# Side-chain swaps in a minibinder against a Bacillaceae phage protein

A tryptophan on a loop, next to a phenylalanine, is the landmark of this site on a phage protein from Bacillaceae. The binder is a helical miniprotein of 86 residues. Every structure and outcome here is computed, and none is measured.

Target, possibly a single domain: MNEIFTDYGIAIHEKDGRYFYTTDSGWFVSRDVTFEITKAEAEKAQLNAQEAYIILMKYERLGKYKF

Starting binder: MTAAELIRRIRAGAGSDDQVVRLVRRYLADMRVEDLEDIAREVFAYMKRLAKEDDSDENLREMAFLYQIFEQVKKMIKRRRRREAQ

The two are predicted to dock like this:
């Protein structure tokens, strides 16, 4: 798995055309959570923090990420 | 300062991610860690309320904005707690 981006507390990895979003979901104890996203979402998440966090909130609603 | 006042000031003053970071640090610079934790809890509560209201694009953008503030307050708390343990 290849890390293609990391900034503003998130990381994006790619493997065989699949994209994965990693972020810390812990309050004061670090806890990384990783979930698969689309290529389009991976591209948007790299634009700025706001776009990256919009994607995170979408996946929270889908149940793939919990605060 | 309250979480609502912080959010209002950041919204009025920040046009970029870097400005959000700088303004959060500026406005909360003199707060005690316990008060920062209260701010973080209040911002988190706003996010939870928005998550219950609807799933519009506008709502998602507002949640993302609040999350950005929450993350910066969280970082401030972690750094201060780390210094206290040193």
């Amino acid at each position: 798995m290849n890390e293609i981006f990391t900034d503003y507390g998130i990381a994006i990895h790619e493997k065989d055309g699949r994209y994965f979003y990693t972020t810390d979901s812990g309050w004061f104890v670090s806890r990384d959570v990783t979930f698969e996203i689309t290529k389009a979402e991976a591209e948007k998440a790299q634009l700025n923090a706001q776009e990256a966090y919009i994607i995170l909130m979408k996946y929270e609603r889908l149940g793939k990420y919990k605060f | 300062m309250t979480a609502a006042e912080l959010i209002r000031r950041i919204r009025a003053g920040a046009g970029s991610d870097d400005q959000v970071v700088r303004l959060v640090r500026r406005y909360l610079a003199d707060m005690r860690v316990e008060d920062l934790e209260d701010i973080a809890r209040e911002v988190f509560a706003y996010m939870k309320r928005l998550a219950k209201e609807d799933d519009s694009d506008e709502n998602l953008r507002e949640m993302a904005f609040l999350y950005q503030i929450f993350e910066q307050v969280k970082k401030m708390i972690k750094r201060r707690r780390r210094r206290e343990a040193q």

The binder's third and fourth helices meet the target's Trp27 loop and the helix carrying its Tyr53, Met57 and Arg61. Every swap is made in the binder, and each design is compared with the reference, the best design so far.

## Design 1: M63R

What happens when a fourth-helix methionine becomes arginine?

Prediction: essentially no change, so the reference stays. Like Met63, Arg63 rests against the target's Met57, and it adds a salt bridge to the target's Glu60. Exposed charge pairs compete with water, which may explain the lack of benefit.

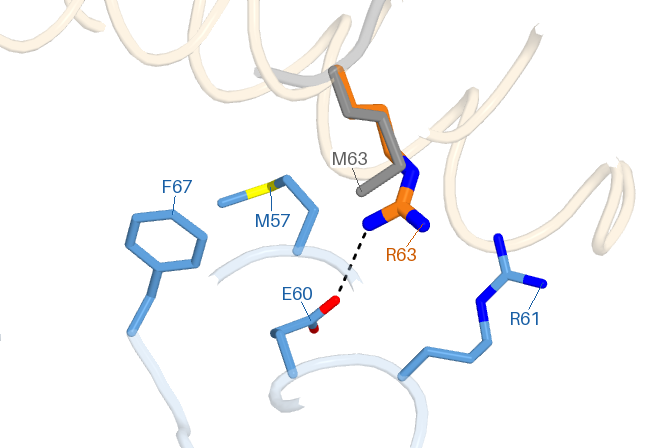
M63R, with the old side chain gray, the new one orange and the target's Met57, Glu60, Arg61 and Phe67 blue. Each close-up shows one of several predicted models, with close polar atoms joined by dashes; some don't hold up in repeat predictions, and the text doesn't count them.

## Design 2: D55A/Y67R/K74R

How does a loop alanine fare alongside two fourth-helix arginines?

Prediction: a loss. Ala55 still touches the target's Arg61 but lacks the backbone hydrogen bond of Asp55. Arg67 keeps contact with the target's Tyr53, trading packing on its Leu56, Met57 and Phe67 for hydrogen bonds to its Tyr65 and Asp24 backbone. Arg74 retains the bond to the target's Gly26 backbone and adds a salt bridge to Asp24. The new polar contacts apparently fail to cover the costs.

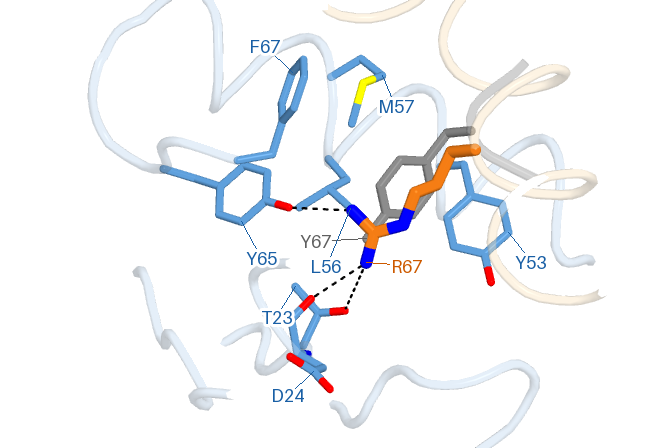
Y67R with the target's Asp24, Tyr53, Leu56, Met57, Tyr65 and Phe67.

## Design 3: M47Y

What does tyrosine do in place of a third-helix methionine?

Prediction: the loss is large. Met47 lies against the target's Phe67, whereas Tyr47 contacts the target's Met57 and hydrogen-bonds to its Glu60. A flexible chain may fit against Phe67 where a rigid ring cannot.

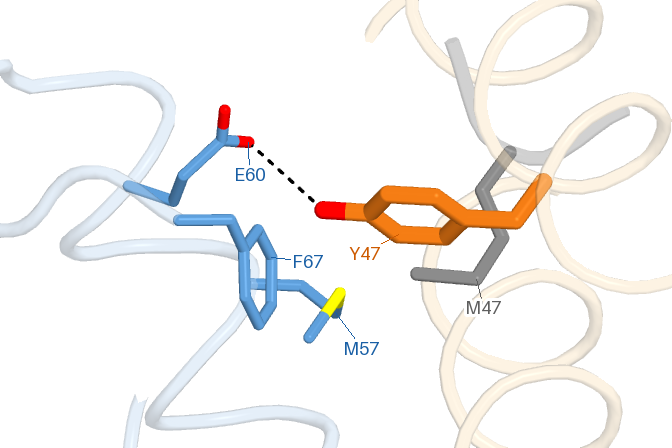
M47Y with the target's Met57, Glu60 and Phe67.

## Design 4: D55Q

How does glutamine compare with aspartate in the loop before the fourth helix?

Prediction: the two are about level, and the swap is not kept. Gln55 preserves the packing and backbone hydrogen bond with the target's Arg61 and adds another hydrogen bond to it. A negative charge seems unnecessary here.

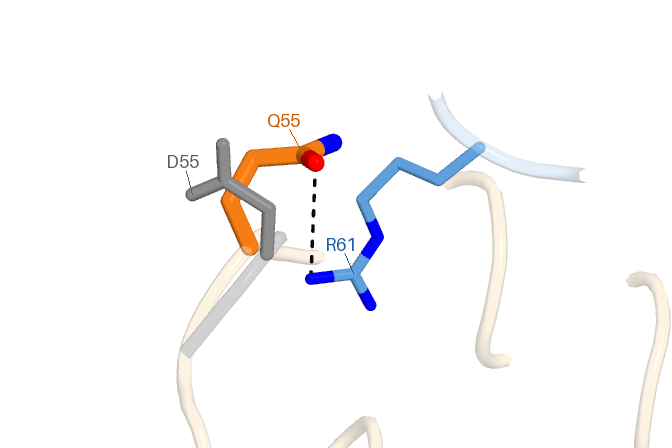
D55Q with the target's Arg61.

## Design 5: F44L/D54Q/L60W

What follows from a smaller third-helix residue, a loop glutamine and a larger fourth-helix residue?

Prediction: a large loss, with no reliable bound arrangement. In the reference, Phe44 touches the target's Trp27 and Phe67, the Asp54 backbone bonds to its Arg61, and Leu60 fits against its Met57, Lys58 and Arg61. Tryptophan might crowd that last spot, but the swaps cannot be separated.

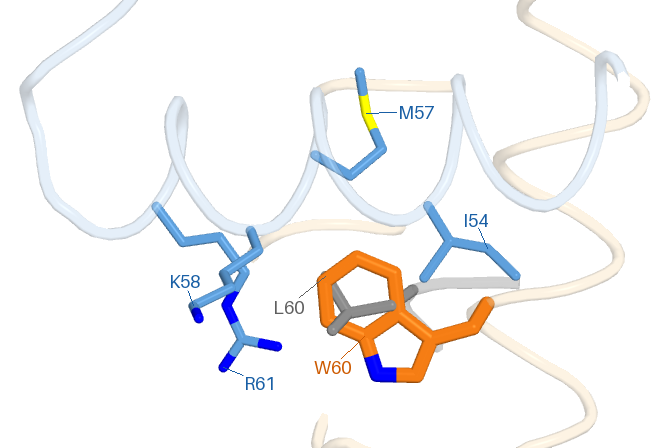
L60W with the target's Ile54, Met57, Lys58 and Arg61.

## Design 6: E71Y

What if a fourth-helix glutamate becomes tyrosine?

Prediction: a gain, making this the new reference. Glu71 only grazes the target's Asp24 and Tyr53, while Tyr71 lies against the target's Tyr8 and Gly9. The ring probably helps by covering more surface, and removing a negative charge near Asp24 may contribute.

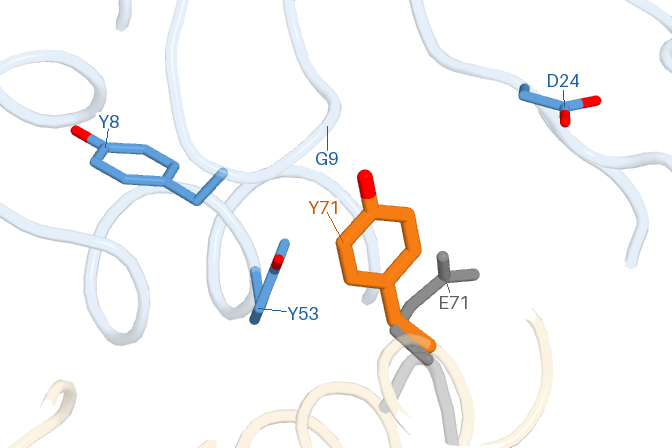
E71Y with the target's Tyr8, Gly9, Asp24 and Tyr53.

## Design 7: N59S/M63L

How do serine and leucine fare early in the fourth helix?

Prediction: the pair brings a gain, and both are carried forward. Ser59 hydrogen-bonds to the target's Arg61 and Leu63 packs against its Met57, just as their predecessors do. Elsewhere, binder Asp17 gains a bond to the target's Gln50 backbone, while binder Lys78 loses its salt bridge to the target's Asp24. These contacts leave the gain largely unexplained.

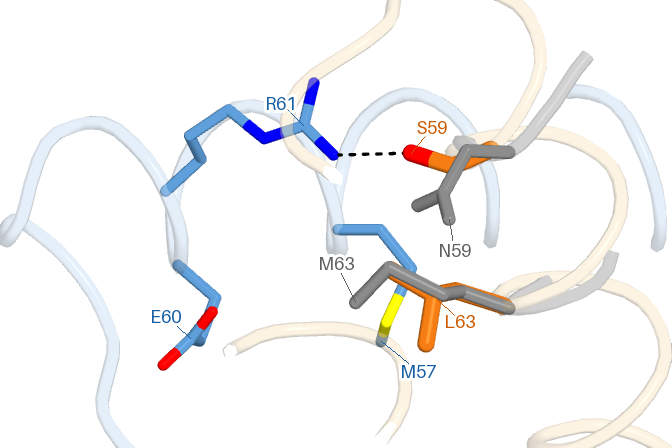
N59S/M63L with the target's Met57, Glu60 and Arg61.

## Design 8: F70D

What is the effect of aspartate replacing a fourth-helix phenylalanine?

Prediction: a loss. Phe70 packs against the target's Trp27, which Asp70 scarcely reaches, and binder Lys48 loses contact with the target's Phe67. A short, charged side chain is probably a poor cover for the broad tryptophan ring.

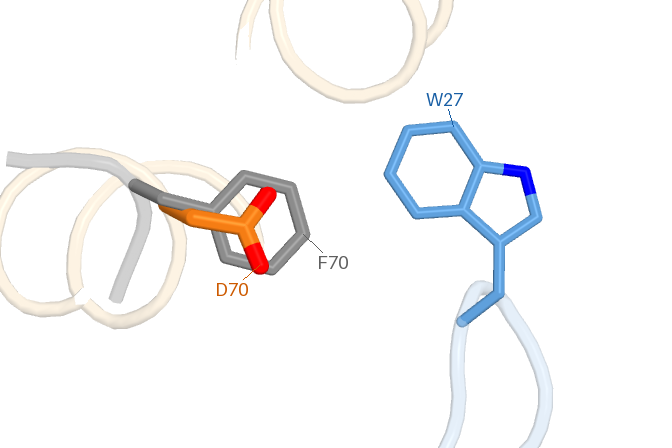
F70D with the target's Trp27.

## Design 9: Y67N

What happens when a fourth-helix tyrosine becomes asparagine?

Prediction: this swap yields a gain and joins the reference. Asn67 keeps the contacts with the target's Tyr53 and Met57 but gives up its Leu56, and binder Met47 also leaves Met57. Meanwhile, binder Gln68 gains packing on the target's Ala49, and both Gln68 and the binder's Phe65 backbone form hydrogen bonds to the target's Gln50. The smaller residue may let the helices settle together more closely.

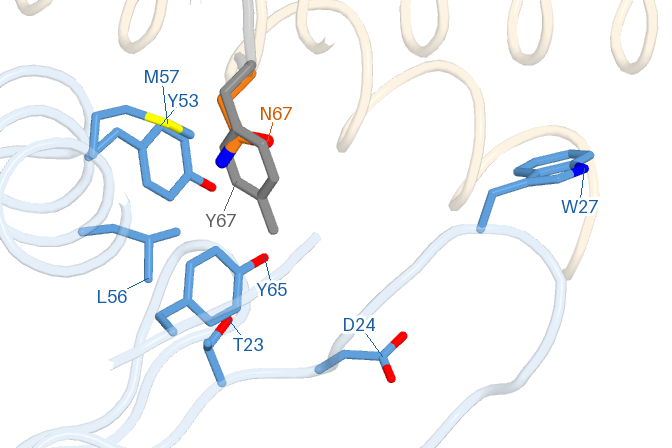
Y67N with the target's Asp24, Trp27, Tyr53, Leu56 and Met57.

## Design 10: S59L/F65Y/F70W

How does the fourth helix respond to three larger side chains?

Prediction: a large loss, leaving the binder's placement uncertain. Leucine cannot make the side-chain hydrogen bond that Ser59 offers the target's Arg61. Phe65 bonds to the target's Gln50 through its backbone, which tyrosine could also do, while tryptophan may fit the target's Trp27 less well than Phe70. No single cause is established.

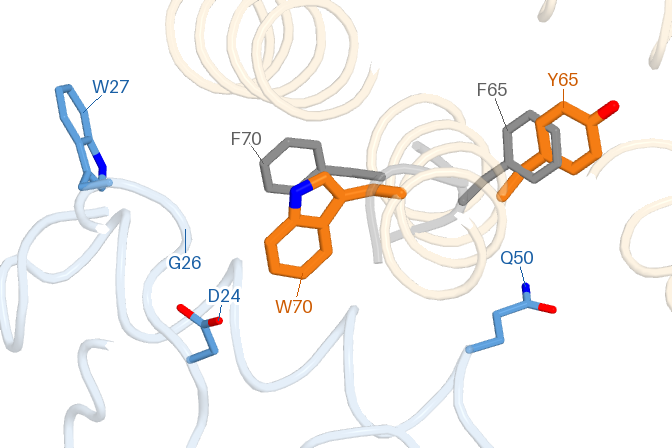
F65Y/F70W with the target's Asp24, Gly26, Trp27 and Gln50.

## Design 11: Q68F

What does phenylalanine do in place of a fourth-helix glutamine?

Prediction: the result is a loss. Phe68 still packs against the target's Ala49 and Tyr53 but cannot hydrogen-bond to its Gln50. Binder Asp17 and Arg61 also lose their bonds to that residue, and binder Leu60 leaves the target's Lys58. Glutamine's amide seems to support a wider polar network.

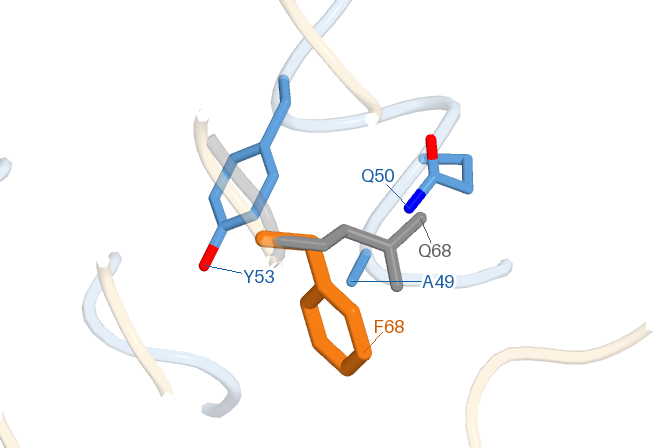
Q68F with the target's Ala49, Gln50 and Tyr53.

## Design 12: R41F/F70R

What if an arginine and a phenylalanine trade places between the third and fourth helices?

Prediction: a large loss. Like Arg41, Phe41 only brushes the target's Trp27. Arg70 abandons the packing of Phe70 on that ring and skims the target's Asp24, Ser25 and Gly26. Binder Ile77 also leaves Trp27, though binder Asp55 gains contact with the target's Arg61. Uncovering the tryptophan is a plausible cause.

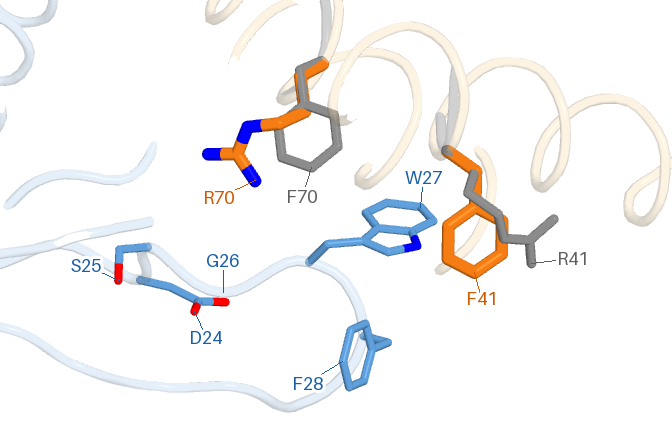
R41F/F70R with the target's Asp24, Ser25, Gly26, Trp27 and Phe28.

## Design 13: D57R/N67Y/Q68T

How do arginine, a restored tyrosine and threonine fare in the fourth helix?

Prediction: together they cause a large loss, and no dependable complex emerges. Asp57 has only glancing contact with the target's Arg61, though arginine would bring like charges near each other. N67Y reverses an earlier gain beside the target's Tyr53, and Thr68 may be too short to bond to its Gln50. Any of these could contribute.

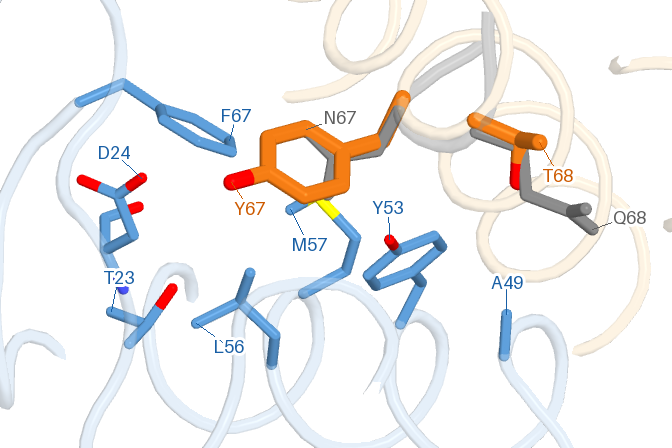
N67Y/Q68T with the target's Ala49, Tyr53, Leu56, Met57 and Phe67.

## Design 14: F70R

What does this fourth-helix arginine do alone?

Prediction: a large loss. Where Phe70 packs on the target's Trp27, Arg70 only skims that residue, Ser25 and Gly26. Some packing appears elsewhere, but the binder loses contacts with the target's Gln50, Ile54 and Phe67. This swap could suffice to explain design 12, and both charges tried here suggest that Trp27 prefers a nonpolar partner.

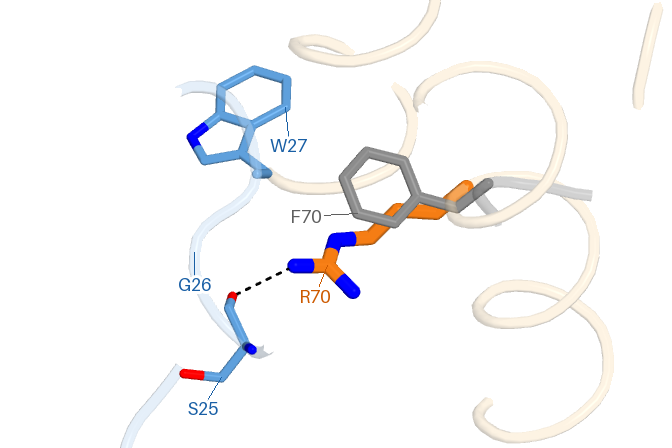
F70R with the target's Ser25, Gly26 and Trp27.

## Design 15: R32S/Q68N

What follows from a loop serine and a shorter fourth-helix amide?

Prediction: the loss is large, with no convincing placement on the target. Arg32 has no consistent target contact, whereas Gln68 touches the target's Ala49 and Tyr53 and bonds to its Gln50. Asparagine, one carbon shorter, may lack the reach, although an indirect effect of R32S remains possible.

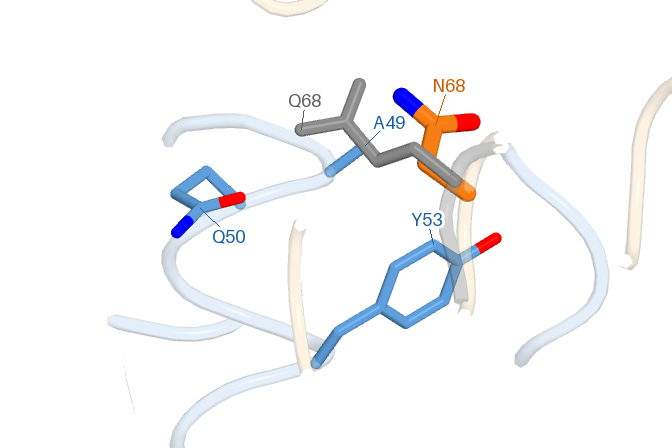
Q68N laid onto the reference's pose, with the target's Ala49, Gln50 and Tyr53.

## Design 16: G13E/F44L/R61Y

How do swaps in the first, third and fourth helices combine?

Prediction: a gain, and all three enter the reference. Neither Gly13 nor Glu13 holds a target contact. Leu44 keeps the target's Phe67 but leaves its Trp27, as does binder Ile77. Tyr61, like the arginine it replaces, packs on the target's Ile54 and bonds through its backbone to the target's Gln50. The contacts do not explain the gain, but F44L, also present in design 5, is evidently tolerable in this setting.

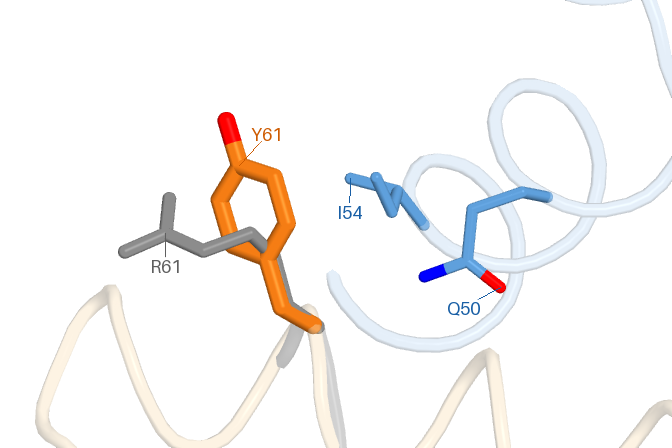
R61Y with the target's Gln50 and Ile54.

## Design 17: D17N/E37L/A64G

What happens with asparagine in the second helix, leucine in the third and glycine in the fourth?

Prediction: a large loss, and the bound arrangement is unresolved. Asp17 bonds to the backbone of the target's Ala49 and Gln50, Glu37 just grazes its Trp27, and Ala64 nestles against its Tyr53 and Ile54. Asparagine may be a weaker backbone partner, and glycine removes a packing methyl and tends to loosen helices. Their shares are unknown.

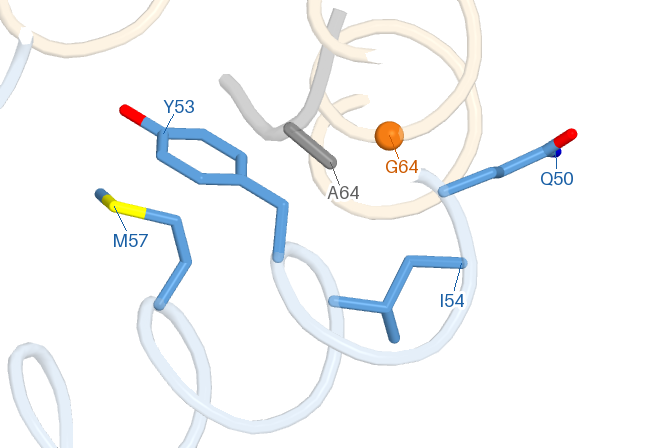
A64G with the target's Gln50, Tyr53, Ile54 and Met57.

## Design 18: E37L/L63Q/Q68E

How does that third-helix leucine fare with glutamine and glutamate in the fourth helix?

Prediction: this combination gives a large loss, and the binder shifts position. Leu37 picks up the target's Phe28, and Gln63 bonds to the target's Tyr53 instead of packing on its Met57. Glu68 loses the bond to the target's Gln50 and hardly touches its Tyr8 and Ala49. Despite some new packing, binder Asp17 loses its hydrogen bonds and binder Ala51 leaves the target's Phe67. The new contacts seem a poor exchange for the old.

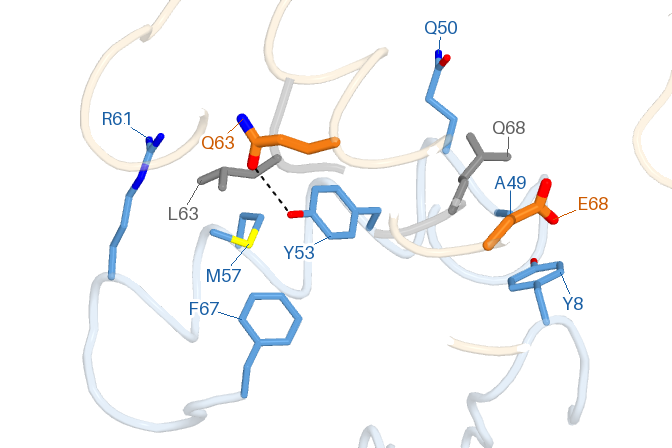
L63Q/Q68E with the target's Tyr8, Ala49, Gln50, Tyr53 and Met57.

## What the predictions favor

Design 16 is the best overall, a large predicted gain over the start, with a confidently modelled interface. It carries G13E, F44L, N59S, R61Y, M63L, Y67N and E71Y.

Final binder: MTAAELIRRIRAEAGSDDQVVRLVRRYLADMRVEDLEDIAREVLAYMKRLAKEDDSDESLYELAFLNQIFYQVKKMIKRRRRREAQ

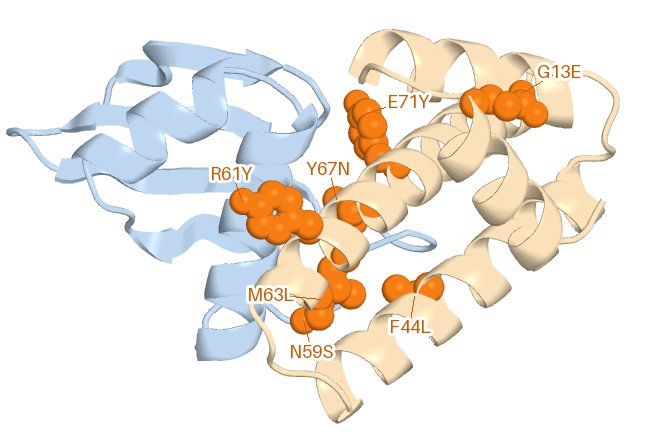
The final complex, with the target pale blue, the binder pale orange and side chains that differ from the start as orange spheres.

The predictions favor nonpolar cover for the target's aromatic residues: binder Phe70 against Trp27, flexible Met47 against Phe67, and Tyr71 against Tyr8 and neighboring Gly9.

Along the target's helix, they favor compact Asn67 in the binder beside Tyr53, and binder Gln68, which both packs and bonds to Gln50. The best design also uses Leu60, Leu63 and Ala64 for packing, Asp17 to hold the target's Ala49 and Gln50 backbone, and Ser59 and the preceding loop's backbone to hold the target's Arg61. These positions are less well tested individually.

The swaps to avoid, on these predictions, are a charge at binder position 70, tyrosine at 47 and replacement of Gln68, although only phenylalanine is tested alone there. An extra salt bridge or hydrogen bond brings no predicted gain by itself at 55 or 63, so each new contact should be weighed against whatever it displaces.